# Reshaping a minibinder against a Streptomyces DUF5753 protein

The target is a DUF5753 domain-containing protein from Streptomyces, possibly represented here by a single domain. Its site is largely helical, combining a hydrophobic patch with polar and charged surfaces.

Target sequence: MDRAKLPLFFQDFALIEAEAISRMCYEPLLIPGLLQTENYARALFSAHCPPLGEEMIDQNVEARLSRQKLLTRTPPVETCFIIGETALKSMAGSIEVVRGQLQHLLKQGEMRNIEIQVMPSDRGFHPGLNGPVVLMETMEHRQVGYIESQGVGLVITDPAQVSGFALRYGKLRTQALNAEDSAQLIERVAGDT

Starting minibinder, 63 residues: SMMNILTFDYEDKAEAKARAKKFEKKGYTAERYPAKGPFYEYFYAVFDDDGEIVAYILVAKKQ

A model of the two together, with the target as the first chain:
Amino acid sequence: MDRAKLPLFFQDFALIEAEAISRMCYEPLLIPGLLQTENYARALFSAHCPPLGEEMIDQNVEARLSRQKLLTRTPPVETCFIIGETALKSMAGSIEVVRGQLQHLLKQGEMRNIEIQVMPSDRGFHPGLNGPVVLMETMEHRQVGYIESQGVGLVITDPAQVSGFALRYGKLRTQALNAEDSAQLIERVAGDT
Amino acid sequence: SMMNILTFDYEDKAEAKARAKKFEKKGYTAERYPAKGPFYEYFYAVFDDDGEIVAYILVAKKQ
């Protein structure tokens, strides 16, 4: 017996996300991974520090795109995204990459289970200044938070901490543009790009 | 690596198996486990030499 393995991988973010019946996300500086085009994702991984090898870039891009099938699962998973206005304007490779990404957001926002809101740059201080957050509910009605910074992720299951994230997300939702105004802003940014 | 576990999501069992084989060719171990919930039938967990998971390969249920 040269190996005994007992990973608690059902606590991993990836498997929790696979069970989720709803997923809410705030991304102040980047387009959320579930909404990224191939060209956008490749530009992002190509800018990684320390540099990734070509094979690792390809693998990460492939995995990112593959994970997006969550958006079209049956029964539908309710997915909500609040995206910072800064993220829409960030230069990700070329103007063509940015424009293609913004056009993709407009198309995805037409799906009934996908809601896209934009947080305008003029909101001043708000709870989202502390960085991105993901909130999920599983099939067992368990509430789970997830935060990631600098490539390091932390799954949050403590109910008091999750409740705090839910409160802050609620405040972000009220300060963001509604879906219709958000789509109009995205169209404007795409036209100016 | 990226600190993040890679996730692949396939509807086609042959594609999922091919992905697992790509990892095995590189020296990783892929093991199959039953999935929970309504979306996936099973998944592979991919392990490195130290027994750490580097990827999940999810196989969707037929719709």
């Amino acid at each position: 017996m040269d190996r005994a393995k007992l990973p608690l991988f059902f606590q991993d973010f990836a498997l929790i996300e696979a069970e989720a019946i709803s997923r809410m996300c705030y991304e102040p500086l980047l387009i959320p991974g579930l909404l990224q085009t191939e060209n956008y994702a490749r530009a992002l991984f190509s800018a990684h520090c320390p540099p990734l090898g070509e094979e690792m870039i390809d693998q990460n891009v492939e995995a990112r795109l593959s994970r997006q099938k969550l958006l079209t699962r049956t029964p539908p998973v309710e997915t909500c995204f609040i995206i910072g206005e800064t993220a829409l304007k960030s230069m990700a490779g070329s103007i063509e990459v940015v424009r293609g990404q913004l056009q993709h957001l407009l198309k995805q926002g037409e799906m009934r289970n996908i809601e896209i809101q934009v947080m305008p740059s003029d909101r001043g201080f708000h709870p989202g200044l502390n960085g991105p957050v993901v909130l999920m509910e599983t099939m067992e009605h368990r509430q789970v938070g997830y935060i990631e910074s600098q490539g390091v992720g932390l799954v949050i299951t403590d109910p008091a901490q999750v409740s705090g994230f839910a409160l802050r997300y609620g405040k972000l939702r009220t300060q963001a543009l509604n879906a219709e105004d958000s789509a109009q802003l995205i169209e404007r940014v795409a036209g100016d790009t | 690596s990226m600190m993040n576990i890679l996730t692949f999501d396939y509807e086609d069992k042959a594609e999922a198996k091919a992905r697992a084989k790509k990892f095995e060719k590189k020296g990783y171990t892929a093991e199959r486990y039953p999935a929970k919930g309504p979306f996936y039938e099973y998944f592979y967990a991919v392990f490195d030499d130290d027994g750490e998971i580097v990827a999940y390969i999810l196989v969707a249920k037929k719709q």

All structures and outcomes here are model predictions, and experiments might show otherwise. Each trial modifies the best design so far, the incumbent, and is compared with it. Changes are always in the binder, and the residues they contact belong to the target.

## Trial 1

Leu6Val/Lys36Phe alters two loop residues: Leu6 rests on the target's Gln59, Asn60 and Ala63, and Lys36 on Phe10. The pair is predicted to be neutral, so the starting design stays. Val6 keeps only Ala63 and Phe36 merely grazes Glu19 and Met139, but new binder contacts with Glu19 and Ser66 may compensate.

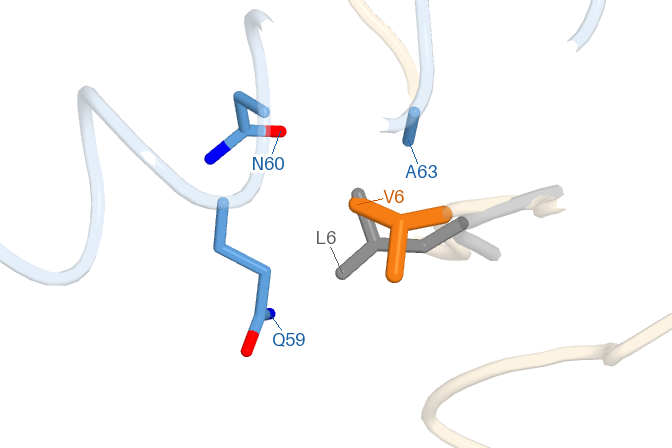
Leu6Val beside target Gln59, Asn60 and Ala63, with the old side chain gray, the new one orange and target residues blue. Only one of the repeated predictions is pictured each time, with dashes for its possible hydrogen bonds; some don't hold up in repeat predictions, and the text doesn't count them.

## Trial 2

Phe8Leu/Phe43Glu replaces two strand aromatics. Phe8 lies against the target's Glu62, Ala63 and Ser66, while Phe43 covers Phe9, Phe10 and Leu15. The variant is inferior by the score and is dropped. Neither replacement holds a steady contact, and the binder shifts. Leucine may be too small, and charged glutamate is a poor match for a hydrophobic patch.

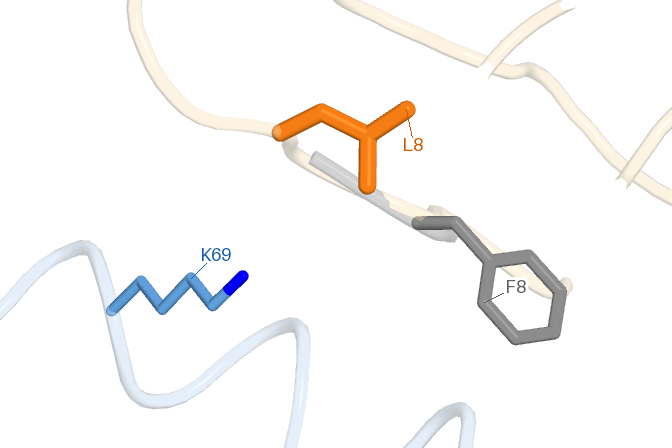
Phe8Leu near target Lys69, with the old binder laid onto the new pose.

## Trial 3

Phe8Trp/Lys36Arg enlarges the ring that meets target Glu62, Ala63 and Ser66, and lengthens the basic residue on Phe10. This is predicted to be beneficial and becomes the incumbent. In a shifted pose, Trp8 spans Gln59, Ala63 and Ser66, while Arg36 keeps Phe10 and forms a salt bridge with Glu19. Binder Ala45 and Phe47 also reach target Phe9. Broader packing and charge pairing could both contribute.

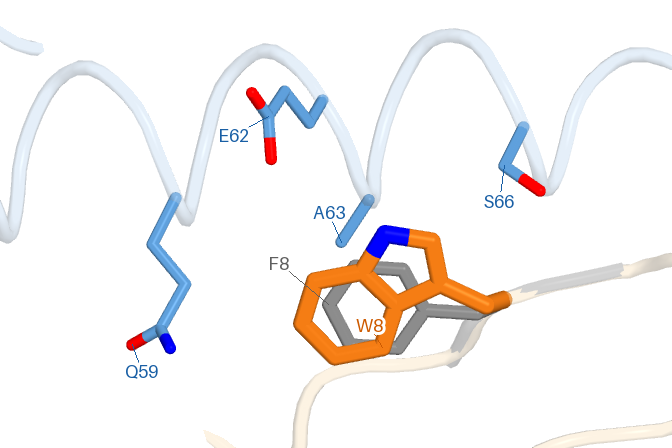
Phe8Trp with target Gln59, Glu62, Ala63 and Ser66.

## Trial 4

In Asn4Tyr/Tyr56Ile, the outgoing Asn4 has no steady partner, whereas Tyr56 packs against target Phe9, Asp12, Ala14 and Leu15 and hydrogen-bonds to Asp12. The predicted effect is deleterious, and the incumbent stands. Tyr4 only brushes Phe45, and Ile56 retains just Ala14 and Leu15. Losing tyrosine's ring and hydroxyl at position 56 is the likely cost.

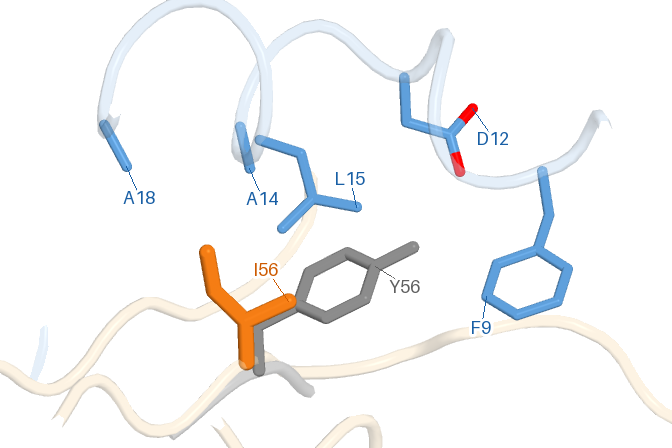
Tyr56Ile with target Phe9, Asp12, Ala14, Leu15 and Ala18.

## Trial 5

Leu6Phe/Phe43Ala adds a ring where leucine meets target Gln59, Asn60 and Ala63, and removes the one over Phe9, Phe10 and Leu15. By the score it is far inferior, and it is discarded. Phe6 adds Met56 to its partners, but Ala43 loses touch with the target, and binder Ala45, Phe47 and Ile53 leave Phe9. Uncovering the hydrophobic patch probably outweighs any gain.

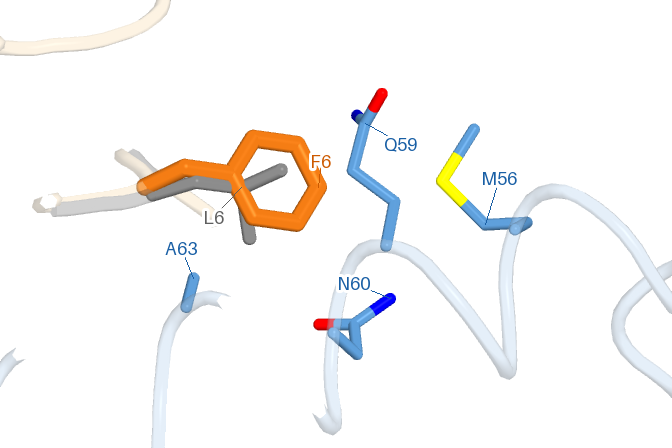
Leu6Phe with target Met56, Gln59, Asn60 and Ala63.

## Trial 6

Trp8Arg/Glu11Tyr replaces the indole on target Gln59, Ala63 and Ser66, along with a loop glutamate paired with Arg73. The combination is predicted to be strongly deleterious and is set aside. No reliable binding arrangement emerges, so new contacts cannot be read. Lost aromatic packing and a lost salt bridge are both plausible causes.

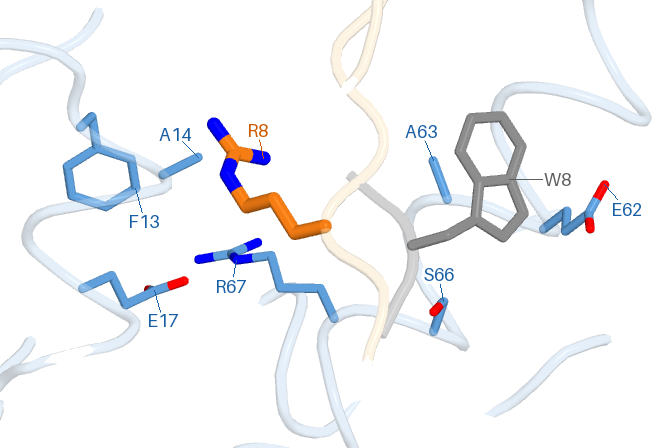
Trp8Arg with target residues including Glu62, Ala63, Ser66 and Arg67.

## Trial 7

Asp9Val/Ala60Asp changes two strand positions. Asp9 makes backbone hydrogen bonds to target Ser66 and Lys69 and a salt bridge with Arg73, which Ala60 only skims. The result is inferior by the score, leaving the incumbent in place. Val9 preserves the backbone bonds but cannot pair with Arg73, and Asp60 does not take over. Binder Phe39 also loses Thr74 and Val77, suggesting a looser fit along that target loop.

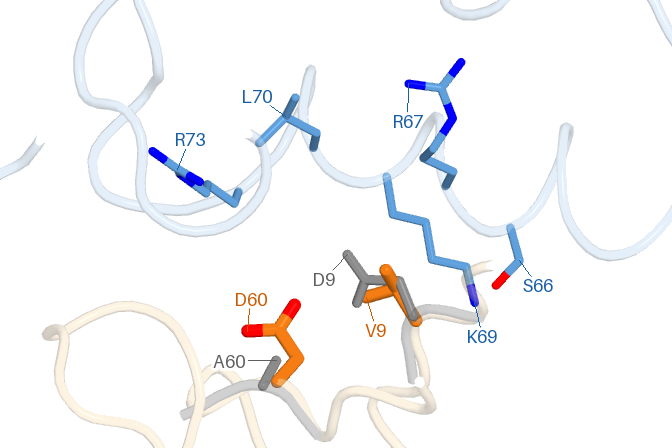
Asp9Val and Ala60Asp with target Ser66, Arg67, Lys69, Leu70 and Arg73.

## Trial 8

Tyr33Gln/Tyr56Gly removes two tyrosines that share target Phe9. Tyr33 also touches the target's Met1 and Leu6, and Tyr56 its Asp12, Ala14 and Leu15. A strongly deleterious effect is predicted, and neither change is kept. Gln33 hardly reaches target Leu8, and Gly56 has no steady contact. The patch loses much of its cover, and glycine may also destabilize the binder's strand.

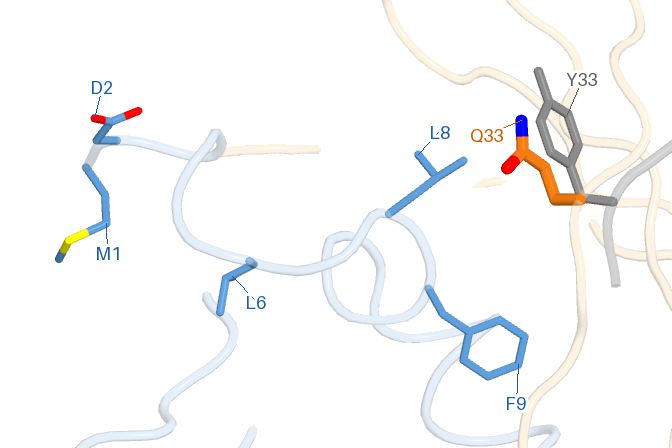
Tyr33Gln with target Met1, Asp2, Leu6, Leu8 and Phe9.

## Trial 9

Thr7Val/Pro38Met alters a threonine that lightly touches target Ala14, Ala63, Ser66 and Arg67, and a loop proline resting on Met139. Superior by the score, this variant takes over as incumbent. Val7 packs against Arg67, and Met38 keeps Met139. The backbones of binder Met38, Phe39 and Tyr40 now hydrogen-bond to target Glu19. Replacing proline frees a backbone NH and may let the loop settle around that carboxylate, though valine could also contribute.

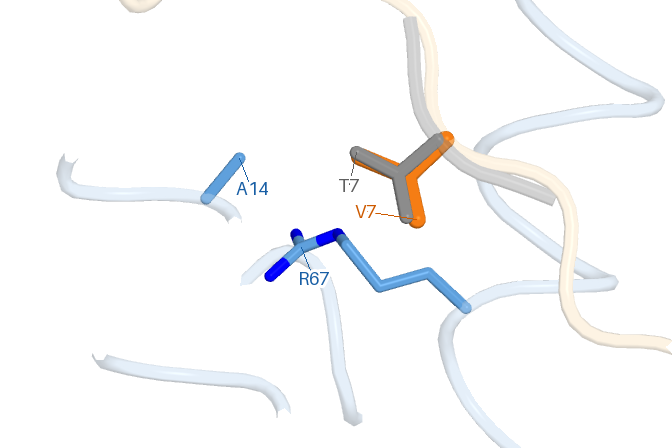
Thr7Val with target Ala14 and Arg67.

## Trial 10

Leu6Tyr/Asp9Asn changes the leucine on target Gln59, Asn60 and Ala63, and neutralizes the aspartate that meets Ser66, Lys69 and Arg73. It proves far inferior by the score and is dropped. Tyr6 adds a hydrogen bond to Asn60, and Asn9 keeps the backbone bonds but loses the Arg73 salt bridge. Binder Val7 also leaves Arg67, and Tyr40 loses its bond to Glu19. The missing charge, the added bulk or both may be responsible.

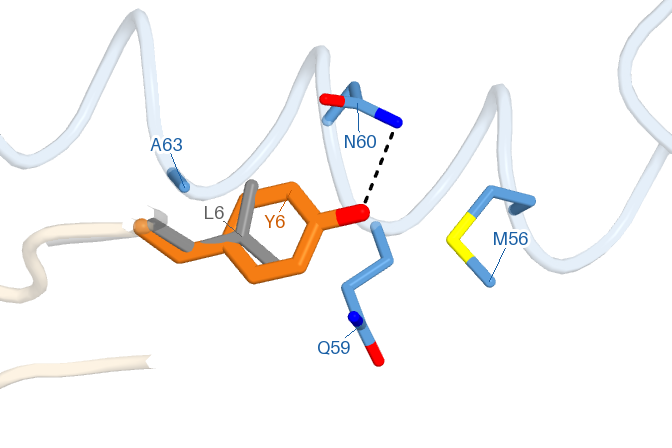
Leu6Tyr with target Met56, Gln59, Asn60 and Ala63.

## Trial 11

Met2Ile/Trp8Arg swaps a methionine without a steady partner and the tryptophan on target Gln59, Ala63 and Ser66. The prediction is strongly deleterious, so the incumbent remains. Ile2 finds no partner either. Arg8 forms a salt bridge with Glu62, but the pose moves and binder Leu6 leaves Gln59, Asn60 and Ala63. The charge pair seems a poor substitute for the indole's broad face.

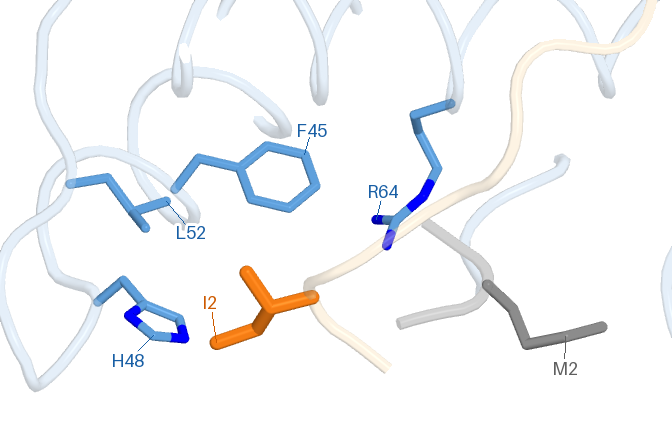
Met2Ile with target Phe45, His48, Leu52 and Arg64, the old binder laid onto the new pose.

## Trial 12

Lys26Gln/Ala35Leu replaces a helix lysine paired with target Glu55 and a loop alanine just touching Glu19. The outcome is predicted to be neutral, and the changes are not carried forward. Gln26 gives up the salt bridge and only grazes Gln59, while Leu35 packs against Phe10 and Glu19. Loss and gain may cancel, or both may be minor.

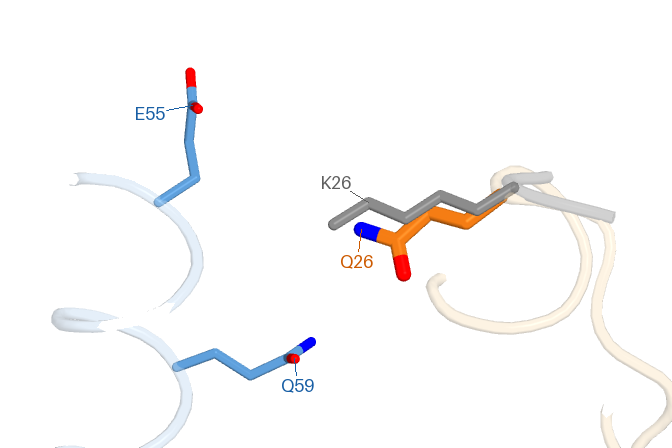
Lys26Gln with target Glu55 and Gln59.

## Trial 13

Trp8His/Asp9Ser shrinks adjacent strand residues, one lying on target Gln59, Ala63 and Ser66, the other engaging Ser66, Lys69 and Arg73. This design is far inferior by the score and is discarded. Its placement on the target is too uncertain to assign contacts. A smaller ring and a missing charge may together weaken this strand's predicted hold.

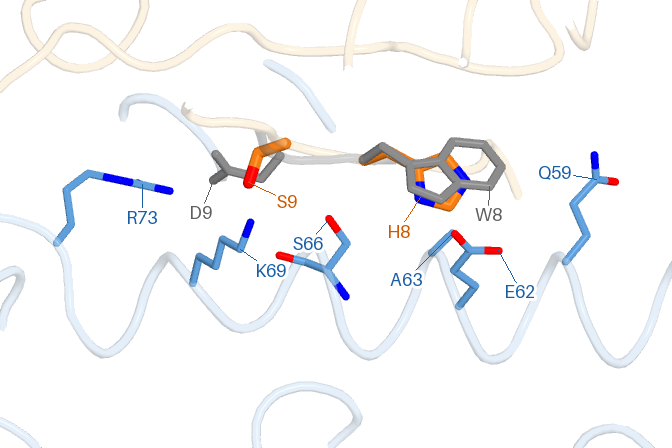
Trp8His and Asp9Ser with target residues including Gln59, Ser66 and Arg73, the variant laid onto the earlier design's pose.

## Trial 14

Gly37Asn/Ala45Trp enlarges a loop glycine that skims target Glu19 and Met139, and a strand alanine on Phe9. It is predicted to be strongly deleterious and is not kept. Asn37 packs against Glu19 and Met139, and Trp45 against the target's Leu6, Phe9 and Leu15. However, the pose shifts, binder Tyr33 leaves Phe9, and Met38 and Phe39 lose their bonds to Glu19. The extra bulk seems to displace useful contacts.

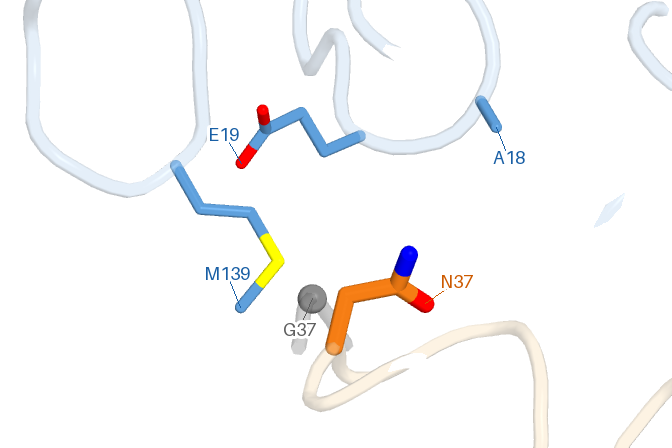
Gly37Asn with target Ala18, Glu19 and Met139.

## Trial 15

Asn4Asp/Leu6Pro charges an asparagine with no steady partner and replaces the leucine on target Gln59, Asn60 and Ala63. The pair is predicted to be beneficial and becomes the incumbent. Asp4 forms salt bridges with Arg64 and Arg67, while Pro6 only brushes leucine's former partners. Charge pairing is the likelier source of the gain, although proline may help by stiffening the loop.

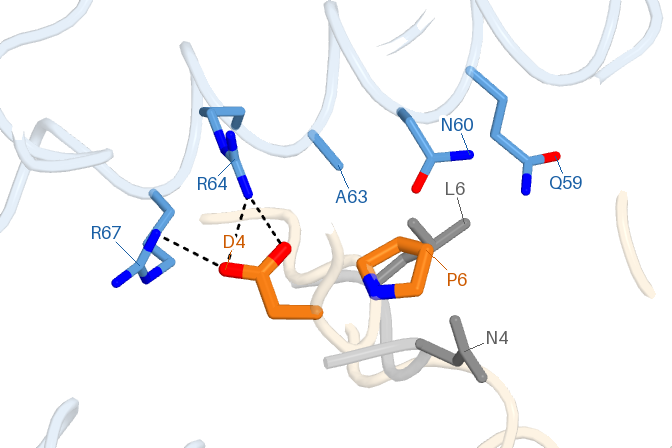
Leu6Pro and Asn4Asp with target Gln59, Asn60, Ala63, Arg64 and Arg67.

## The resulting design

The best design overall, from trial 15, carries Asn4Asp/Leu6Pro/Thr7Val/Phe8Trp/Lys36Arg/Pro38Met. It is far superior to the start by the score, and its interface is predicted with confidence.

Final sequence: SMMDIPVWDYEDKAEAKARAKKFEKKGYTAERYPARGMFYEYFYAVFDDDGEIVAYILVAKKQ

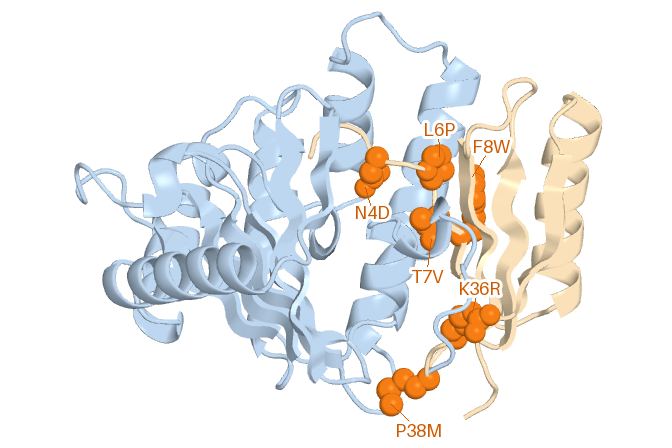
The final complex, with the target pale blue, the binder pale orange and side chains that differ from the start as orange spheres.

## What this target wants

Every trial pairs two changes, so individual preferences are inferences. The predictions favor aromatic cover for the target's Phe9, Phe10 and Leu15 patch, supplied by binder Tyr33, Phe43 and Tyr56, with Tyr56 also bonding to Asp12.

Along the target helix bearing Gln59 and Ala63, they favor tryptophan at binder position 8, valine at 7, and aspartate at 4 facing Arg64 and Arg67. Position 6 tolerates valine or proline. Aspartate is preferred at 9, whose backbone bonds to Ser66 and Lys69, although its Arg73 salt bridge is not seen in the final model.

Target Glu19 appears best served by the backbone of binder residues 38 to 40, with methionine in place of proline at 38. From that loop, Phe39 and Tyr40 pack against target Arg73, while nearby Arg36 rests on Phe10.

The predictions argue against stripping the binder's aromatics, placing arginine or a smaller side chain at 8, removing the charge at 9, or adding bulk at 37 and 45 together.